A nanobody against a DUF1858 domain, swap by swap

The target was a DUF1858 domain-containing protein from Chloroflexota, with this sequence: MKDEIVAHSLPTSDMTVAEVLEYWPETVSVFQDFKTACVGCVMAPFDTMSDVARIYQLELSEIIEALHRAVKMADQDGGPATD

The starting nanobody, numbered sequentially along its chain, was: QVQLVESGGGLVQAGGSLRLSCAASGYTSGIIADGWYRQAPGKERELVAGIIIRVGMTYYADSVKGRFTISRDNAKNTVYLQMNSLKPEDTAVYYCAALLLGRSRTIYWGQGTQVTVSS

The predicted pose of the binder on its target:
């Protein structure tokens, strides 16, 4: 029996890096951009978005907004019909 | 239920290499990330390397960058840690960890495998 977790339409601050990338693989570029812009930042897979912001003194709202933007851009892709 | 079985630890001279393996069995379809942790006596367990399965993104602690490589064989549900240029400071028990996605987030651990680097 599958135990379906509450469906998440957008990333949340209590999700881990691994969970965000599992649900929305399109967000990989967001994490790569933060790693590039934040020298010494390590986006450990088991840390939550809140943990990452706290540890590296980043603005959590900026991280979440960037993730939401990436998810919304991807949602504009793909029609279901080929005809 | 997931079981993780590590292998590949042992005694090695400084500058040498070891390859650790961690085979997962059971309900493996829920695993979304793997990690290798290590713990030396009297120290906290620390994440050494990690991999996010769906996208292949990897993480390395600064102390091991350029020397250690994590990889995964998805067909075998096995994660590897290739450890090169080993130093005495790498001596620790190494643990495999798997993050499972479910109703609540669960981390499964292997039994640990000893790595000892002599100078």
């Amino acid at each position: 029996m599958k135990d379906e977790i509450v469906a998440h339409s957008l990333p949340t601050s209590d999700m881990t890096v691994a969970e965000v990338l599992e649900y929305w693989p399109e967000t990989v570029s967001v994490f790569q951009d933060f790693k590039t812009a934040c020298v010494g930042c390590v986006m450990a897979p088991f840390d939550t978005m809140s943990d990452v912001a706290r540890i590296y003194q980043l603005e959590l709202s900026e991280i979440i907004e960037a993730l939401h933007r990436a998810v919304k851009m991807a949602d504009q892709d793909g029609g279901p019909a080929t005809d | 239920q997931v079981q993780l079985v590590e292998s590949g630890g042992g005694l090695v001279q400084a500058g040498g290499s070891l390859r650790l393996s961690c085979a997962a069995s059971g309900y493996t379809s829920g695993i979304i990330a793997d990690g290798w942790y290590r713990q030396a006596p009297g120290k906290e367990r620390e994440l050494v390397a990690g991999i996010i399965i769906r996208v292949g993104m990897t993480y390395y602690a600064d102390s091991v960058k350029g020397r250690f490589t994590i990889s995964r064989d998805n067909a075998k549900n096995t994660v590897y840690l290739q450890m090169n240029s080993l130093k005495p400071e790498d001596t620790a028990v190494y643990y495999c960890a798997a993050l499972l996605l479910g109703r609540s987030r669960t981390i499964y651990w292997g039994q640990g495998t000893q790595v000892t680097v002599s100078s």

Every structure and every verdict on binding here came from computation, and none was measured.

The first trial, A33G in the binder's CDR1, reduced predicted binding. Ala33 had rested lightly against the target's Ala18, Pro45 and Phe46, and glycine only grazed Phe46. Elsewhere, binder Thr58 gained a backbone hydrogen bond to target Lys35, while binder Leu101 lost target Glu19. The alanine's methyl group may have filled a small space or steadied the loop. The starting design remained the parent, the best so far and the basis for the next swap.

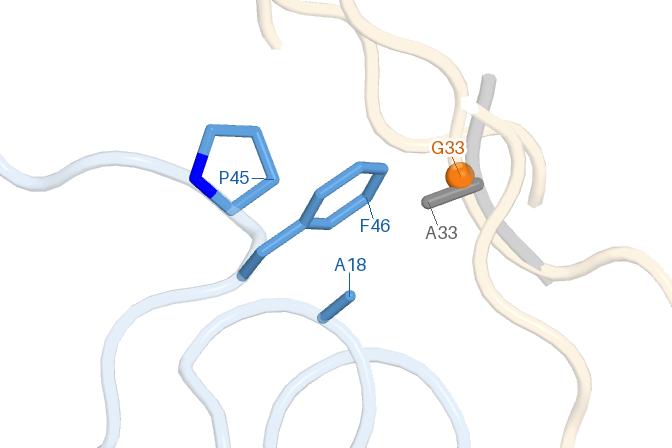
A33G near target Ala18, Pro45 and Phe46, with the old side chain in gray, the new one in orange and target residues in blue. Here and below, any dashes link polar atoms that lie close in one sampled model; the text follows the consensus of the predictions, so the two can differ.

Next door, D34N was predicted to be neutral and was not kept. Aspartate and asparagine both just brushed the target's Phe46. They are nearly the same shape, so the negative charge seemed to matter little at this position.

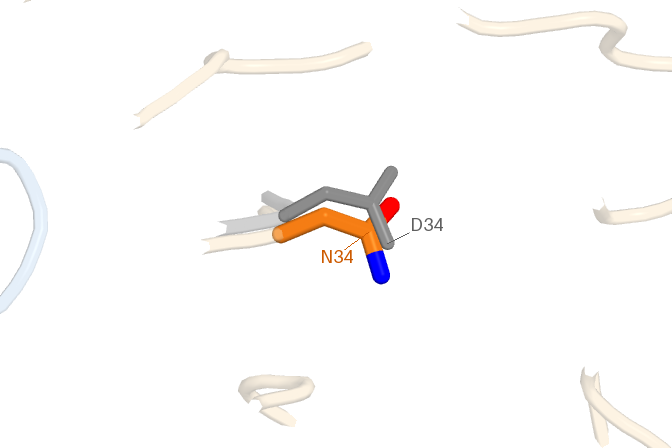
D34N, with no target residue close enough to be drawn.

In CDR2, M57Y came out behind in the prediction. Met57 had lain against the target's Val28. Tyrosine met Leu21 instead and hydrogen-bonded to the backbone of Met43. A flexible methionine probably fitted this nonpolar surface better than a rigid ring, even one that brought a hydrogen bond.

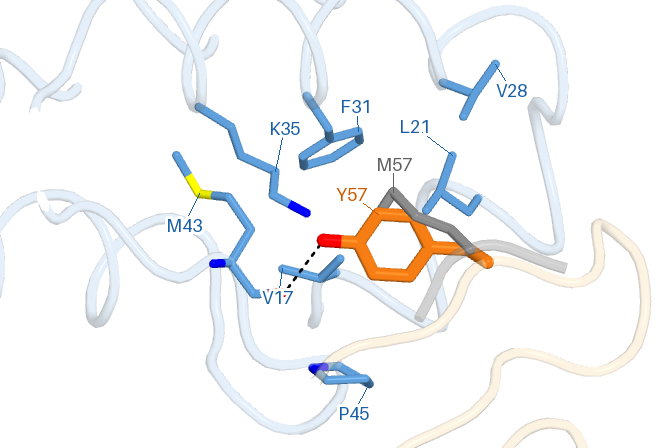
M57Y, with target residues including Leu21, Val28 and Met43.

Predicted binding also fell with V55P. Val55, in CDR2, had nestled against the target's Leu21 and Pro25. The proline variant could not be placed reliably, so its contacts offered no explanation. Proline restricts the backbone and lacks an amide hydrogen, either of which might have disturbed the loop.

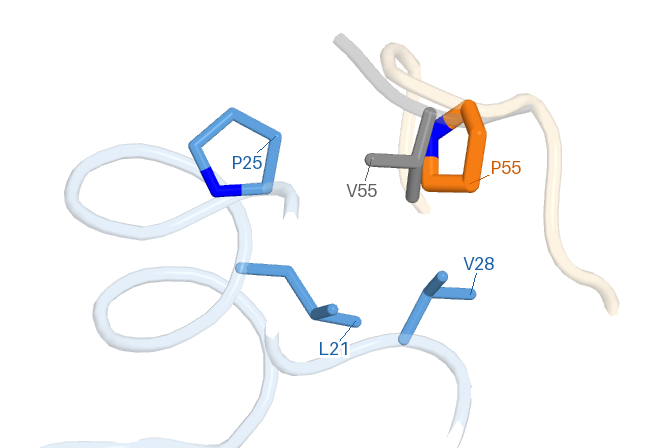
V55P, with target Leu21, Pro25 and Val28.

The CDR1 swap I32L was predicted to be deleterious. Ile32 had covered Ala18, Glu19 and Glu22 on a target helix, and leucine reached only the glutamates. Binder Leu101 also lost Glu19, although binder Leu47 picked up Phe46. Moving the side chain's branch one carbon outward apparently spoiled the fit against Ala18.

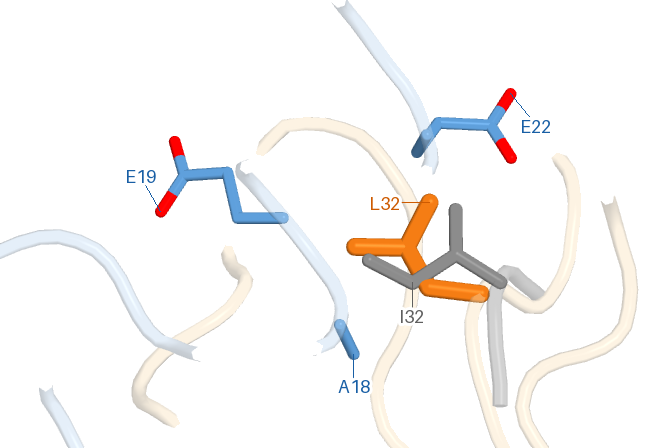
I32L, with target Ala18, Glu19 and Glu22.

With Y59L in CDR2, predicted binding improved greatly. Tyr59 had leaned on the target's Val42 and Pro45. Leucine kept Pro45 and exchanged Val42 for Lys35 and Met43, while neighboring binder Thr58 formed a backbone hydrogen bond to Lys35. A smaller nonpolar side chain may have let this strand settle closer to the target. The hydrogen bond alone was no guarantee, since it had also appeared with A33G. The Leu59 design became the parent.

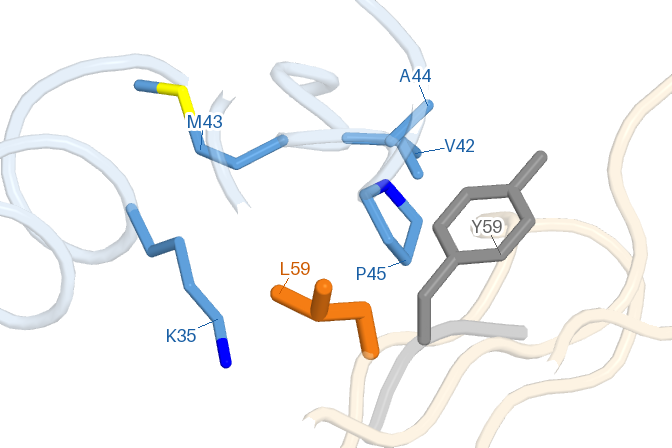
Y59L, with target Lys35, Val42, Met43, Ala44 and Pro45.

The next trial, I107W in CDR3, came out far behind that parent in the prediction. Both residues touched the target's Phe46, so the contacts did not explain the drop. Binder Tyr37, Ala97 and Leu99 also gathered around that ring, and there may have been too little room for tryptophan.

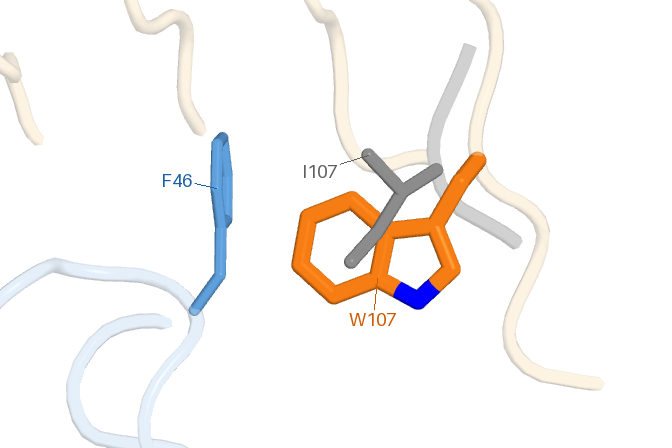
I107W, with target Phe46.

L59W was predicted to be strongly deleterious. Tryptophan spread along the target loop from Val42 to Pro45, and binder Ile52 gained Val17. But leucine's contact with Lys35 disappeared, along with the Thr58 hydrogen bond to it. As with the original tyrosine, a bulky ring seemed to hold the strand away from Lys35.

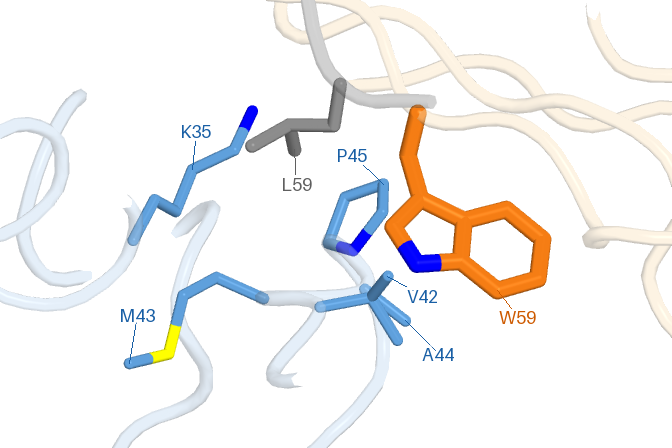
L59W, with target Lys35, Val42, Met43, Ala44 and Pro45.

Back in CDR1, D34E reduced predicted binding. In this parent Asp34 skimmed the target's Pro45 and Phe46, and glutamate skimmed only Phe46. Such faint contacts explained little. Since asparagine had been tolerated, the extra length was a likelier problem than the charge.

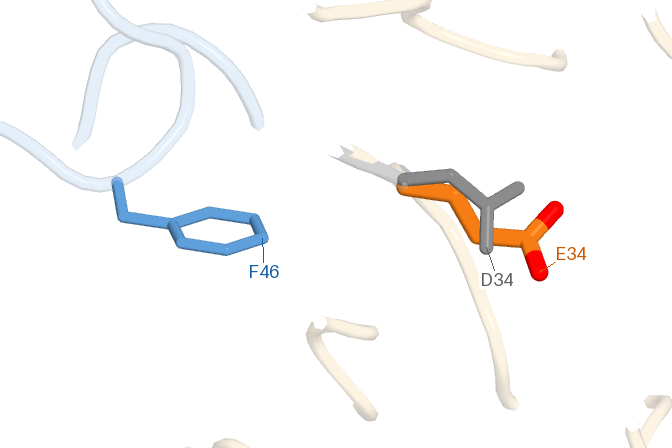
D34E, with target Phe46.

The swap V55I fell behind in the prediction. Isoleucine kept the target's Leu21 but traded Pro25 for Val28. Binder Met57 lost its contact with Phe31, while binder Arg105 gained packing against Glu19. Even one added carbon may have been enough to displace the nearby methionine.

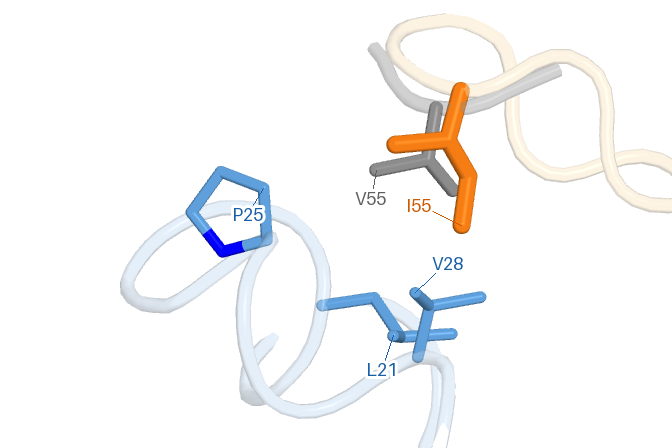
V55I, with target Leu21, Pro25 and Val28.

I52M, also in CDR2, was predicted to weaken binding. Methionine retained isoleucine's contacts with the target's Ala18, Leu21 and Pro45 and added Val17, so no lost contact accounted for the result. A compact, branched side chain may have filled this nonpolar patch more snugly, with less freedom to give up on binding.

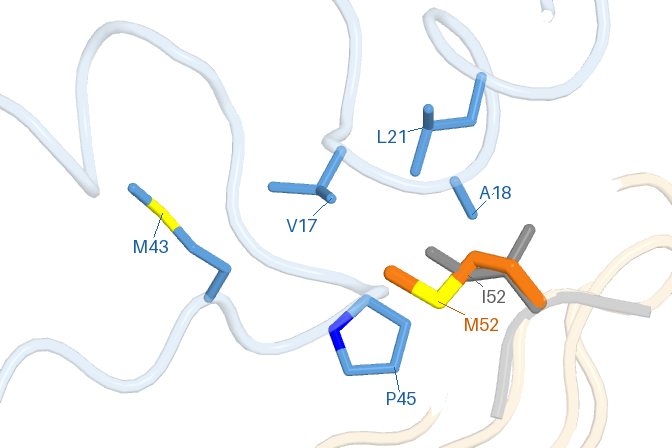
I52M, with target Val17, Ala18, Leu21, Met43 and Pro45.

In CDR3, L99N sharply reduced predicted binding. Leu99 had touched the target's Thr16 and Phe46, and asparagine kept only Phe46. Binder Leu101 shifted from Glu19 to Glu22, and binder Val55 gained Val28. The short amide probably sat beside the aromatic ring without reaching a hydrogen-bonding partner, a costly place for a polar group.

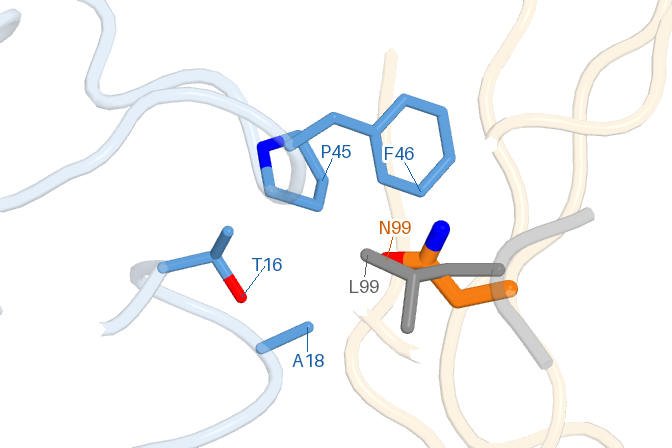
L99N, with target Thr16, Ala18, Pro45 and Phe46.

L101K, further along the same loop, was predicted to be deleterious. Leu101 had pressed against the target's Glu19 and Tyr23, whereas lysine made only glancing contact with Glu22 and Tyr23. Binder Arg105 gained packing against Glu19. Lysine might have seemed a good match for the glutamates, but it formed no salt bridge, and it apparently gave up useful nonpolar contact.

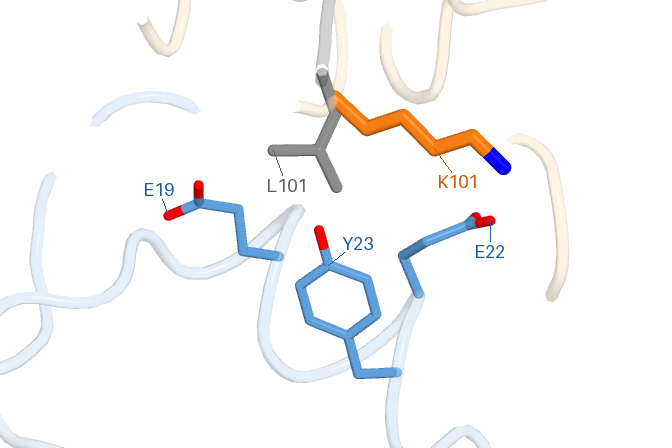
L101K, with target Glu19, Glu22 and Tyr23.

The prediction put V55M far behind the parent. Methionine kept the target's Leu21 and Pro25 and extended to Val28, yet binder Met57 again lost Phe31. Both larger replacements for valine had now reached Val28 and cost Met57 that contact, which suggested that the two binder positions competed for space.

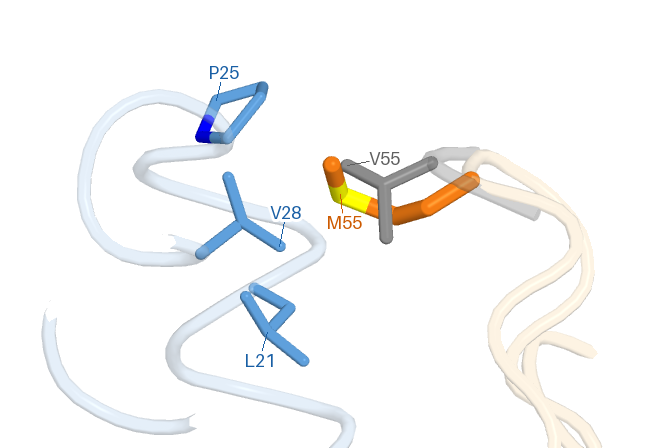
V55M, with target Leu21, Pro25 and Val28.

The trial of L59V improved predicted binding. Valine held leucine's contacts with the target's Lys35, Met43 and Pro45 and added Val42, while binder Arg105 gained packing against Glu19. Valine suits an extended strand, and its short, branched side chain seemed to fit between Lys35 and the target loop without giving up either. The Val59 design became the parent.

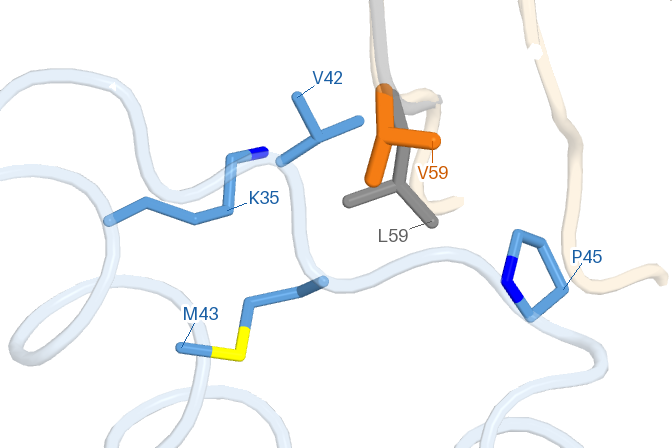
L59V, with target Lys35, Val42, Met43 and Pro45.

Against this parent, R105Y in CDR3 reduced predicted binding. Arg105 had formed a salt bridge with the target's Glu19, hydrogen-bonded to the backbone of Asp14 and lain against Thr16. Tyrosine merely rested on Glu19, and binder Leu101 lost its own contact there. An uncharged ring seemed a poor substitute for arginine's reach and charge at this acidic spot.

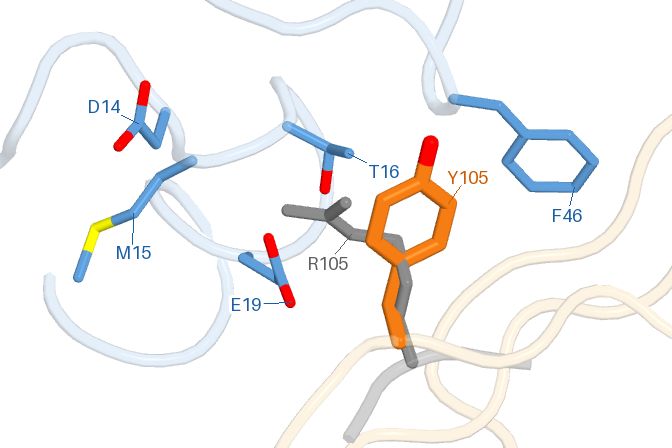
R105Y, with target Asp14, Met15, Thr16, Glu19 and Phe46.

I107V left predicted binding essentially unchanged and was not carried forward. Valine still touched the target's Phe46, although binder Met57 lost Gln32 elsewhere. Set beside the tryptophan result, this suggested that position 107 could shed a little bulk but could not take on a lot.

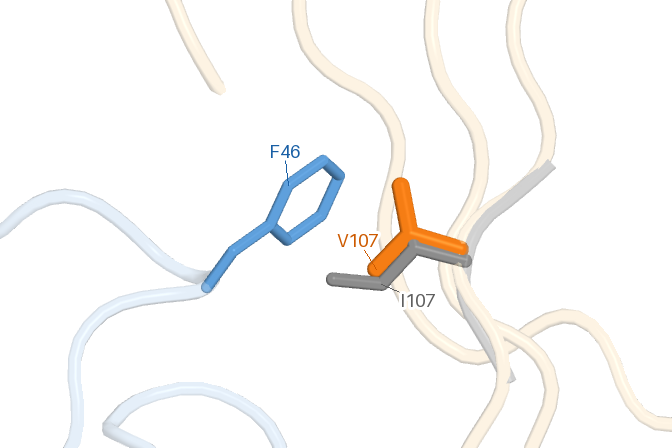
I107V, with target Phe46.

L99Q was predicted to be neutral, so the parent stayed. Like leucine, glutamine lay against the target's Phe46, and it also touched Thr16 and hydrogen-bonded to Thr16 and Glu19. Binder Leu101 lost Glu19. One carbon longer than asparagine, glutamine could reach partners for its amide, which probably offset the cost of being polar here.

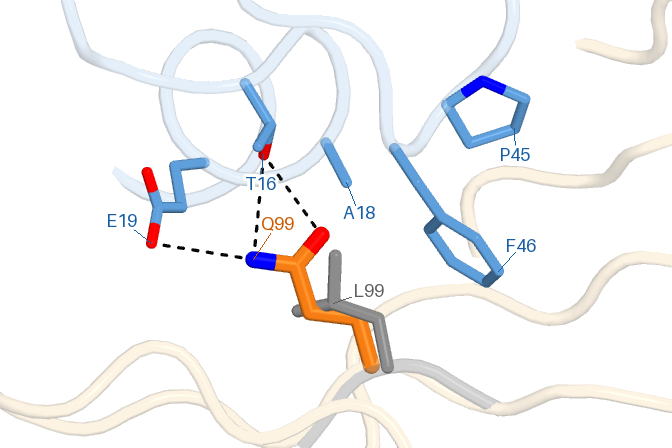
L99Q, with target Thr16, Ala18, Glu19, Pro45 and Phe46.

L101P came out about level in the prediction and was not adopted. Proline kept leucine's contact with the target's Glu19 but not Tyr23, and binder Met57 lost Gln32. Contact with Tyr23 thus looked dispensable. Unlike lysine, proline still offered a compact nonpolar surface to the carbon chain of Glu19.

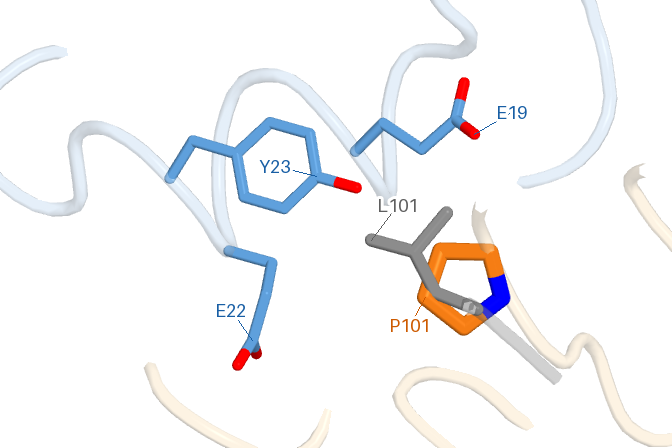
L101P, with target Glu19, Glu22 and Tyr23.

The best design overall was the one from the L59V trial. It differed from the start only by Y59V, reached by way of leucine, and it came out far ahead in predicted binding, with a confidently modelled interface.

Its sequence was: QVQLVESGGGLVQAGGSLRLSCAASGYTSGIIADGWYRQAPGKERELVAGIIIRVGMTVYADSVKGRFTISRDNAKNTVYLQMNSLKPEDTAVYYCAALLLGRSRTIYWGQGTQVTVSS

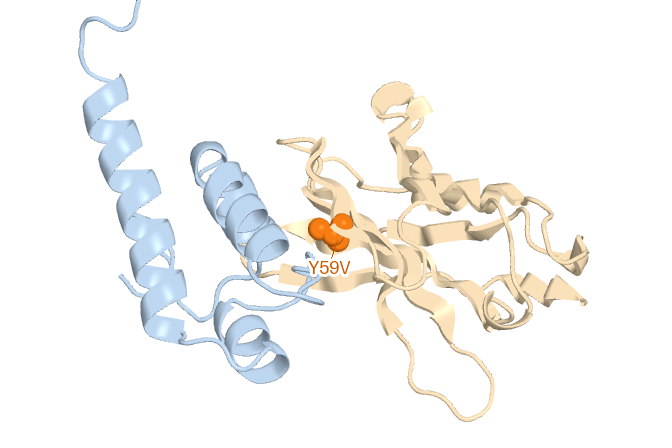
The final complex, with the target in pale blue, the binder in pale orange and the changed side chain, Val59, as orange spheres.

So what did this target want from a binder? The predictions favored closely fitted nonpolar side chains across its helices and the loop from Val42 to Phe46. Binder position 59 did best with a small aliphatic residue, valine ahead of leucine and both well ahead of aromatic rings, alongside the Thr58 backbone bond to target Lys35. Binder Ile52, Val55 and Met57 shared the patch around target Leu21, and Ile32 and Ala33 sat by target Ala18. Every replacement tried at those positions was predicted to do worse.

The target's Phe46 was surrounded by binder Tyr37, Ala97, Leu99 and Ile107. There the predictions accepted isoleucine or valine at 107, and leucine or a hydrogen-bonded glutamine at 99. Around target Glu19, they favored arginine at binder position 105 for its salt bridge and backbone bond, with leucine or proline at 101. Binder Arg54, which bonded to the backbone of target Glu22, and Leu47, against target Ala44, were never varied, nor were Tyr37 and Ala97.

The predictions argued against extra bulk at 34, 55, 59 and 107, proline at 55, and polar groups left without partners, such as asparagine at 99 or lysine at 101. Reaching more target residues was not enough: in these models, a side chain did best when it fitted its own space and left room for its neighbors.